Side-chain edits in a minibinder against shikimate kinase

A methionine set between glycines gave this site on shikimate kinase its character. It projected from the enzyme's phosphate-binding loop, placing a nonpolar side chain beside exposed backbone groups. The starting binder was a 79-residue protein of three helices, the first of which lay across this loop. All structures and binding effects described here were computed, and would need confirming by experiment.

Target sequence: MNEKIYLTGFMGSGKTTVGQALGKAIGYQVIDTDQWIEQTYKTSISTIFEEKGEGYFRSLETEALRNLLNKRAIITTGGGIVVREENRQIMKQSGKVIFLDCEIEEVIRRTSMDHSRPLLKQKNKEQISAMFKERLPFYREADIQIDTTGKSILSLVEELKSLMLR

Starting binder: MSEAEFFVLDRIDKALERAAEAAAEKPSPEIAERLAKLRRIAAKLARIVKEGEGTRKQDAQRMALVEKELKEIEELARQ

Backbone model:
Amino acid sequence: MNEKIYLTGFMGSGKTTVGQALGKAIGYQVIDTDQWIEQTYKTSISTIFEEKGEGYFRSLETEALRNLLNKRAIITTGGGIVVREENRQIMKQSGKVIFLDCEIEEVIRRTSMDHSRPLLKQKNKEQISAMFKERLPFYREADIQIDTTGKSILSLVEELKSLMLR
Amino acid sequence: MSEAEFFVLDRIDKALERAAEAAAEKPSPEIAERLAKLRRIAAKLARIVKEGEGTRKQDAQRMALVEKELKEIEELARQ
Repeated sequence: MNEKIYLTGFMGSGKTTVGQALGKAIGYQVIDTDQWIEQTYKTSISTIFEEKGEGYFRSLETEALRNLLNKRAIITTGGGIVVREENRQIMKQSGKVIFLDCEIEEVIRRTSMDHSRPLLKQKNKEQISAMFKERLPFYREADIQIDTTGKSILSLVEELKSLMLR
Repeated sequence: MSEAEFFVLDRIDKALERAAEAAAEKPSPEIAERLAKLRRIAAKLARIVKEGEGTRKQDAQRMALVEKELKEIEELARQ
């Protein structure tokens, strides 16, 4: 296998964990777009977003994708990289795109840090679910979609290896 | 919830995942202590963001603390 691989998915989908495990299993380097941006611009993503805004950050995601075109690697991406059509086209044209799909209930559980406010958790669940639904058509442009809910990392890696052969 | 707030939550999730990976790669009492600290700071920021209580500048400052702790954990794991 010589194909570049992109991992996409909403927050809580396990992109980093799956990416590292898959990289070890198939002998691929793993490169994260956010880390690429931070290293290239020598500043944090949070600072970029605060000072220059979302649109500028999305343009840096595009720049990262373009600069990684010649890398035979697993590219792990931020949850919003799929929103920009240009990003989707670059990924589709330069590698195999894998959507790590996780049920929204599991995403919410993994992103919950504080259980002291049950009513607030319900409000946040609705807001997170709405954002996921808005992005879902973009994620579904991927070549491969895999349900990660309740599966071990080992099981996911074996499933992904099988799907990529077909 | 605003796009900026979702962005911060996504960053927190990614930082926690990276920290857990580093801690699993090279377990030590120091990394475990720093991971517990990072988790506590991250949980506080996530709650503030979900409740809409912070300004964007304040949220960025708190996120920088999360990112600092993450980088220290990753550096220790490489030693």

Each step was compared with the reference, the best design up to that point, and its edits were carried forward only if it ranked higher.

Step 1 changed F to K at position 6 and R to A at position 18, both in the binder's first helix. F6 had rested against target Q127, I128 and M131, and R18 against target Q35. The variant ranked far lower and could not be placed reliably on the target. Losing nonpolar packing at either position might have contributed, but the paired edits left the cause open.

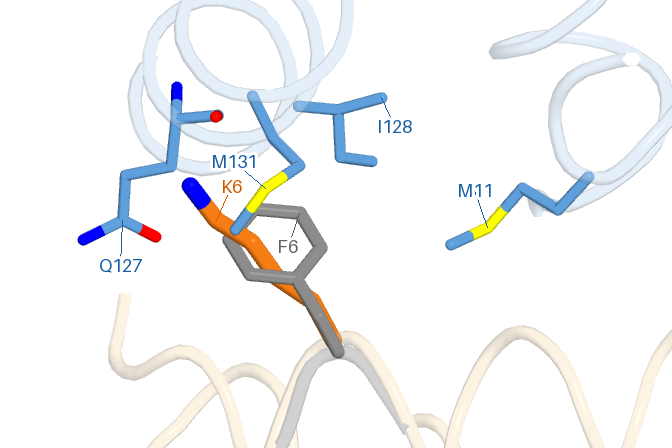
F to K at position 6, overlaid on the reference pose near target Q127, I128 and M131, with the old side chain gray, the new one orange and target residues blue. Each close-up shows one of several predicted models, with close polar atoms joined by dashes; only those that persist from model to model count as bonds in the text.

Step 2 changed D to E at position 10 and K to E at position 14. In the first helix, D10 had hydrogen-bonded to the backbone of target G79, while K14 formed salt bridges with target D32 and D34. The ranking barely moved. Binder E10 touched target M11 and paired with target R135, which lost its bridge to binder E3. Binder E14 hydrogen-bonded to target T16 but lay near the like charge of target D32. Gains and losses may have cancelled.

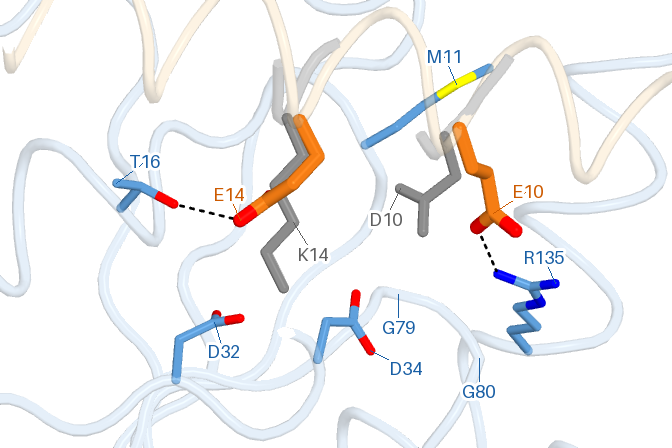
D to E at position 10 and K to E at position 14, with target M11, T16, D32, D34, G79 and R135.

In step 3, the edits were K to Y at position 14 and K to Q at position 50. Binder K14 had paired with the target aspartates, and K50, in the second helix, had touched target N124 and bonded to the backbone of target T111. Predicted binding stayed about the same. The tyrosine packed against target D32 and D34 and hydrogen-bonded to the former, while the glutamine touched target L120 and bonded to N124. Neutral contacts apparently could stand in for the charged ones.

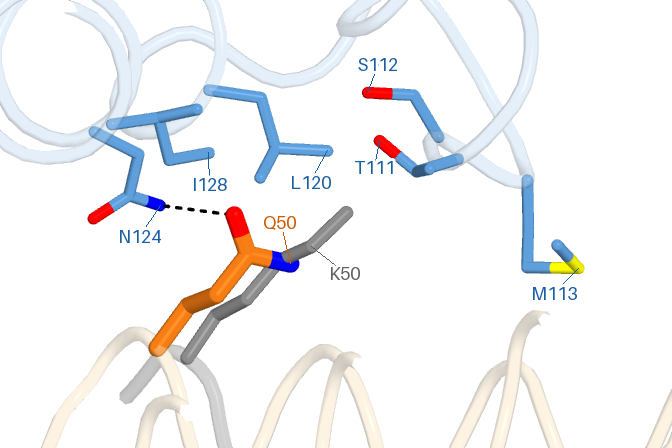
K to Q at position 50, beside target T111, L120 and N124.

Step 4 changed E to R at position 3 and R to E at position 11, in the first helix. Binder E3 had bridged to target R135 and touched M131, close to the target's acidic E54 and E134. Binder R11 had paired with target D34 and E38 and lain against I45. This variant underperformed badly in silico, and no dependable bound arrangement emerged. Each reversal would have faced former partners with their own charge, so repulsion was plausible at either position.

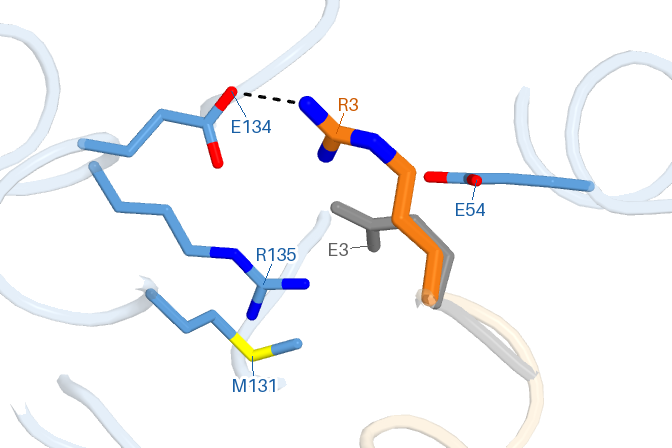
E to R at position 3, among target E54, M131, E134 and R135.

Step 5 combined E to L at position 21, in the first helix, with E to Q at position 51, in the second. Binder E21 had touched and hydrogen-bonded to target T17, and binder E51 had formed a salt bridge with target R117. The modelled interaction got stronger, and the variant became the reference. The leucine lay against target T16 and T17, whose methyl groups could suit a nonpolar neighbour. The glutamine hydrogen-bonded to target R117 and reached L120. Added packing from either edit could have explained the gain.

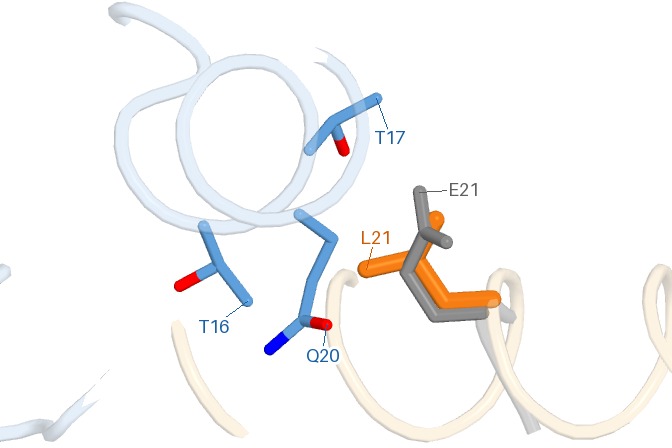
E to L at position 21, next to target T16, T17 and Q20.

Step 6 changed E to Y at position 17. From the first helix, E17 had nestled against target G14, T16 and T17, hydrogen-bonding to the backbone of the threonines and to the T17 side chain. The edit was predicted to weaken binding sharply, and the binder's placement became uncertain. A carboxylate probably suited this pocket as a phosphate would, by accepting bonds from backbone amides, an arrangement that a bulky, neutral ring could not reproduce.

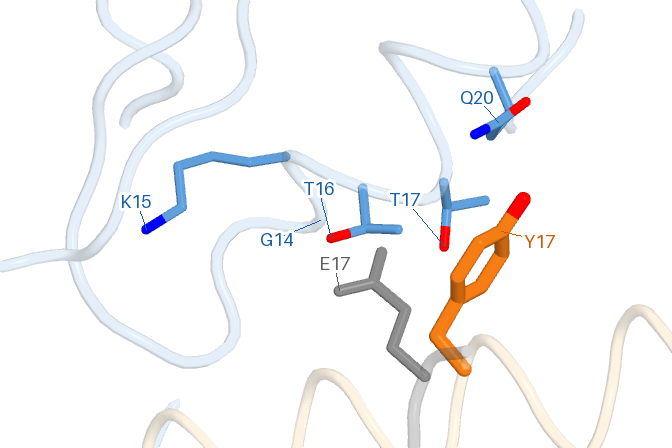
E to Y at position 17, with target G14, K15, T16 and T17.

Step 7 changed R to P at position 18, where the binder's arginine had leaned on target Q35. The design ranked far lower. The proline touched target T16 instead, and binder E25 lost its salt bridge to target K24. Proline lacks the amide hydrogen needed within a helix, so it probably distorted the segment carrying binder E17.

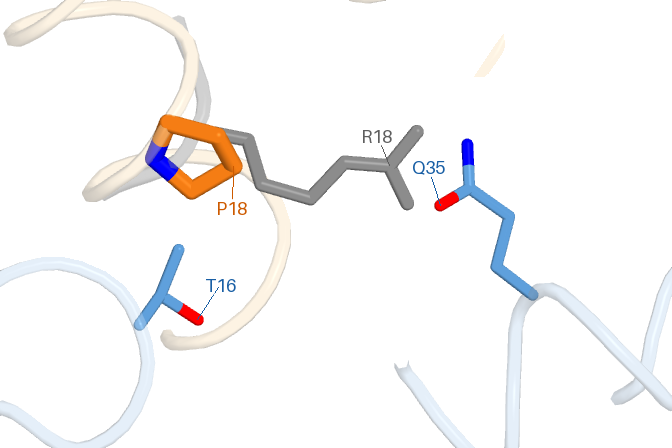
R to P at position 18, shown with target T16 and Q35.

Step 8 paired A to E at position 20 with K to L at position 50. Binder A20, in the first helix, had made no consistent target contact, whereas K50 had touched target N124 and bonded to the backbone of T111. The variant outperformed the reference in silico by a wide margin and replaced it. Binder E20 likewise found no lasting partner. L50 packed against target N124 and bonded through its own backbone to target Q127, while binder M1 gained contact with target I128 and M131, and binder F6 with target G79. Leucine may have let the binder settle closer to this target helix, although an indirect effect of E20 could not be excluded.

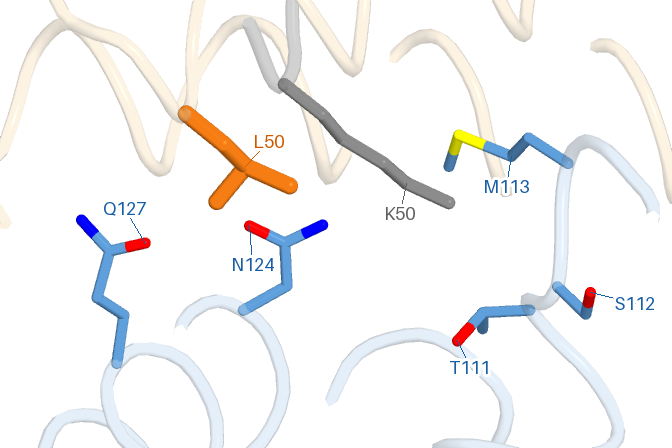
K to L at position 50, near target T111, N124 and Q127.

Step 9 changed L to W at position 9, in the first helix, and K to N at position 57, in the third. L9 had rested on target M11, and K57 on target E50. Together the edits were expected to hurt binding greatly. The tryptophan touched target M11, T111 and L120, while the asparagine only grazed target E50. Binder M1 lost contact with target M131, and binder F6 with target G79. The large ring may have shifted the helix, or the shorter side chain at position 57 may have given up useful support.

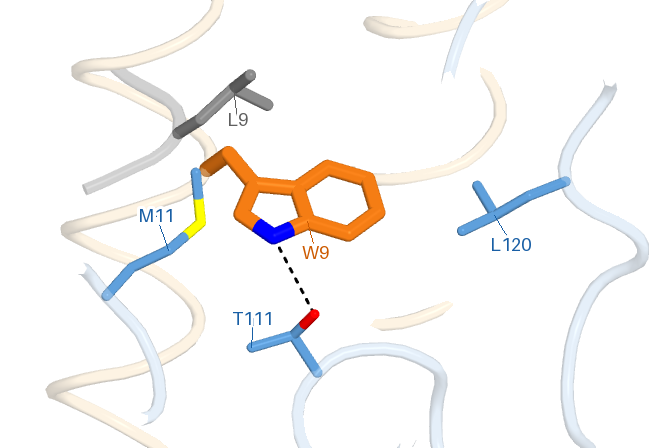
L to W at position 9, with target M11, T111 and L120.

Step 10 changed R to F at position 11. In the current reference, this arginine had packed against target D34, I45 and F57 and bridged to D34 and E61, while lying close to the target's positive R58. The edit was predicted to strengthen binding and was carried forward. The phenylalanine rested on target I45, which binder M63 and E67 now also contacted, and binder A4 reached target F49. A neutral ring probably suited this nonpolar patch and removed the repulsion from target R58, outweighing the lost salt bridges.

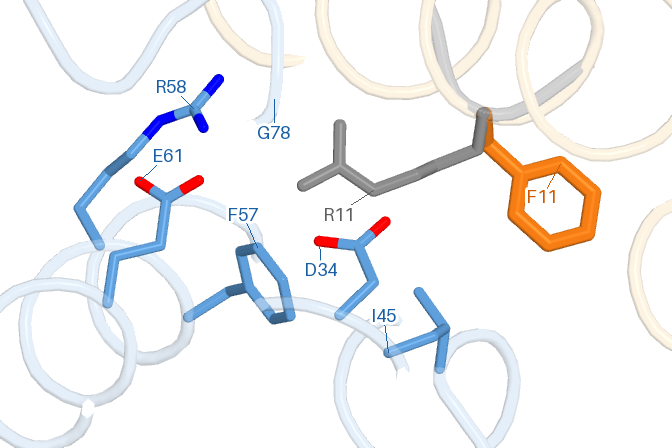
R to F at position 11, among target D34, I45, F57, R58 and E61.

In step 11, the edits were A to V at position 4 and L to H at position 50. Binder A4 had touched target F49, and L50 had packed against target N124 and I128, with a backbone bond to Q127. The variant ranked about level with the reference. Valine kept the contact with target F49, though binder V8 lost it, and histidine touched and hydrogen-bonded to target N124. Position 50 thus seemed not to require leucine specifically.

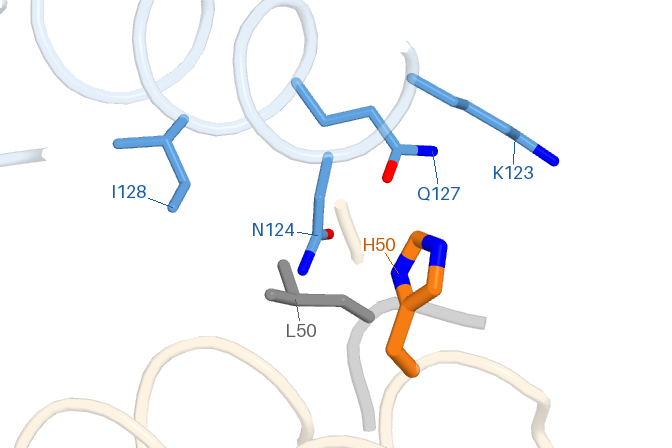
L to H at position 50, beside target N124, Q127 and I128.

Step 12 changed F to K at position 6, this time alone. The binder's ring had lain among target M11, G79, G80, M131 and R135. The modelled interaction was essentially unchanged. The lysine still touched target M131 and paired with target E134, while binder D10 gained salt bridges to target R58 and R135. These charge pairs may have offset the lost packing. The result cast suspicion on the position 18 edit in step 1, although the reference had changed in between.

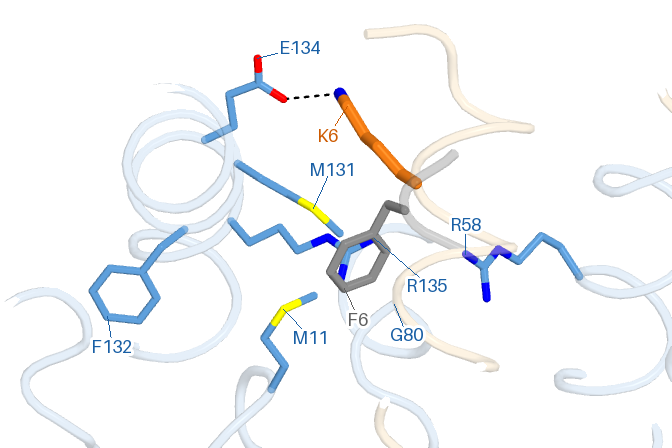
F to K at position 6, with target M11, G80, M131, E134 and R135.

Step 13 changed M to F at position 1, in the binder's terminal loop, where methionine had touched target M131. The two designs performed alike in silico. Phenylalanine kept that contact and added target Q127, perhaps to little effect because a chain end tends to be mobile.

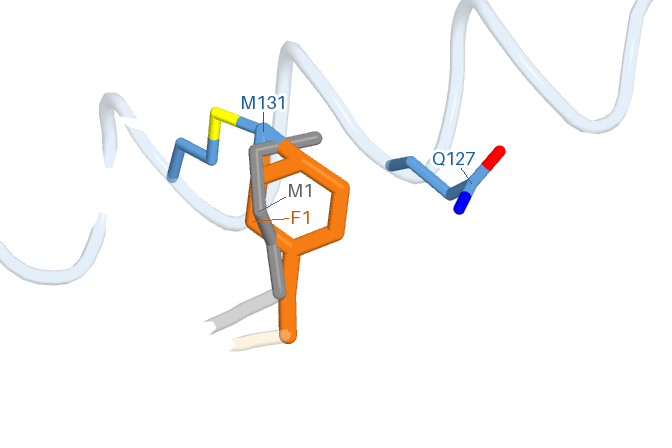
M to F at position 1, next to target Q127 and M131.

Step 14 combined F to R at position 11 with L to E at position 50. Binder F11 had rested on target I45, and L50 had contacted target N124, Q127 and I128. The modelled interaction became much weaker. Arginine kept the contact with target I45 and bridged to D34 and E38. Glutamate touched target L120 and made a backbone bond to N124, but did not reach I128. Undoing step 10 probably accounted for part of the drop, and a charge beside the target's nonpolar side chains may have added to it.

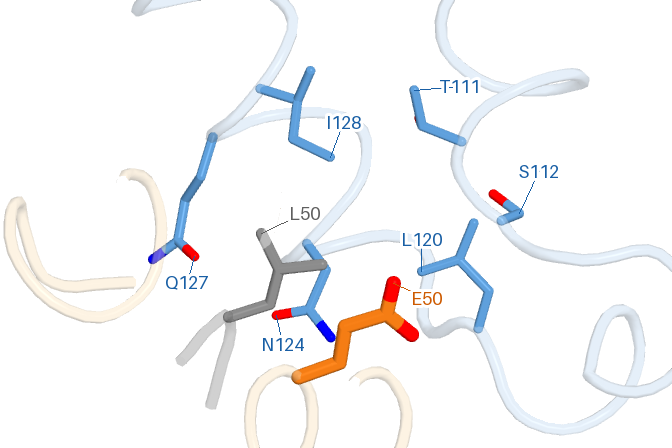
L to E at position 50, near target L120, N124, Q127 and I128.

Step 15 changed L to Q at position 16, a first-helix residue that had packed against target M113. The edit was expected neither to help nor to hurt. Glutamine scarcely reached the methionine, suggesting that this contact contributed little, or that a new salt bridge from binder R18 to target E38 compensated.

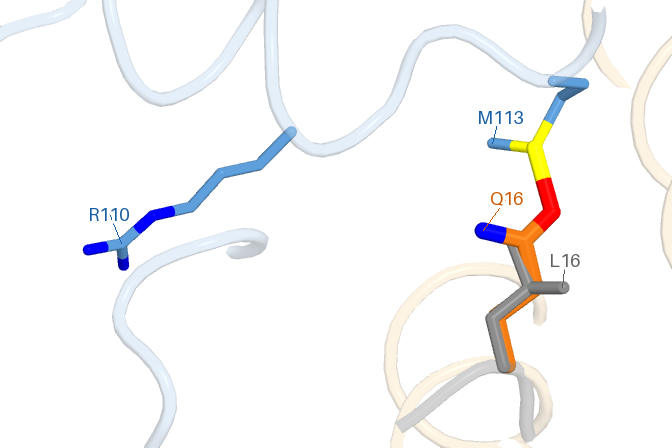
L to Q at position 16, with target R110 and M113.

The best design was therefore the reference set in step 10, which ranked far higher than the start and had a confidently predicted interface. It carried R to F at position 11, A to E at position 20, E to L at position 21, K to L at position 50 and E to Q at position 51.

Final binder: MSEAEFFVLDFIDKALERAELAAAEKPSPEIAERLAKLRRIAAKLARIVLQGEGTRKQDAQRMALVEKELKEIEELARQ

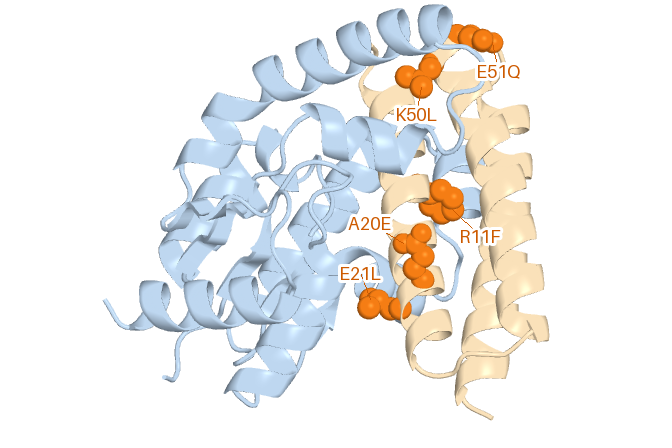
The final complex, with the target pale blue, the binder pale orange and side chains that differ from the start as orange spheres.

The predictions favored an interface carried mainly by the binder's first helix. Single edits supported glutamate at position 17, against the backbone of target T16 and T17, and phenylalanine at position 11, against target I45. Binder F7, on target I45, F49 and F57, and binder D13, on target M11 and G12, also lined the site but were never varied. Paired edits pointed to leucine at position 21, glutamine at position 51 and an uncharged residue such as leucine at position 50, which arrived together with glutamate at position 20. Binder positions 1, 4, 6, 10, 14 and 16 each tolerated a substitution in at least one setting. The predictions argued against tyrosine at position 17 and proline at position 18. Less certainly, because these edits came in pairs, they also disfavored alanine at position 18, charge reversals at positions 3 and 11, glutamate at position 50, and tryptophan at position 9 combined with asparagine at position 57.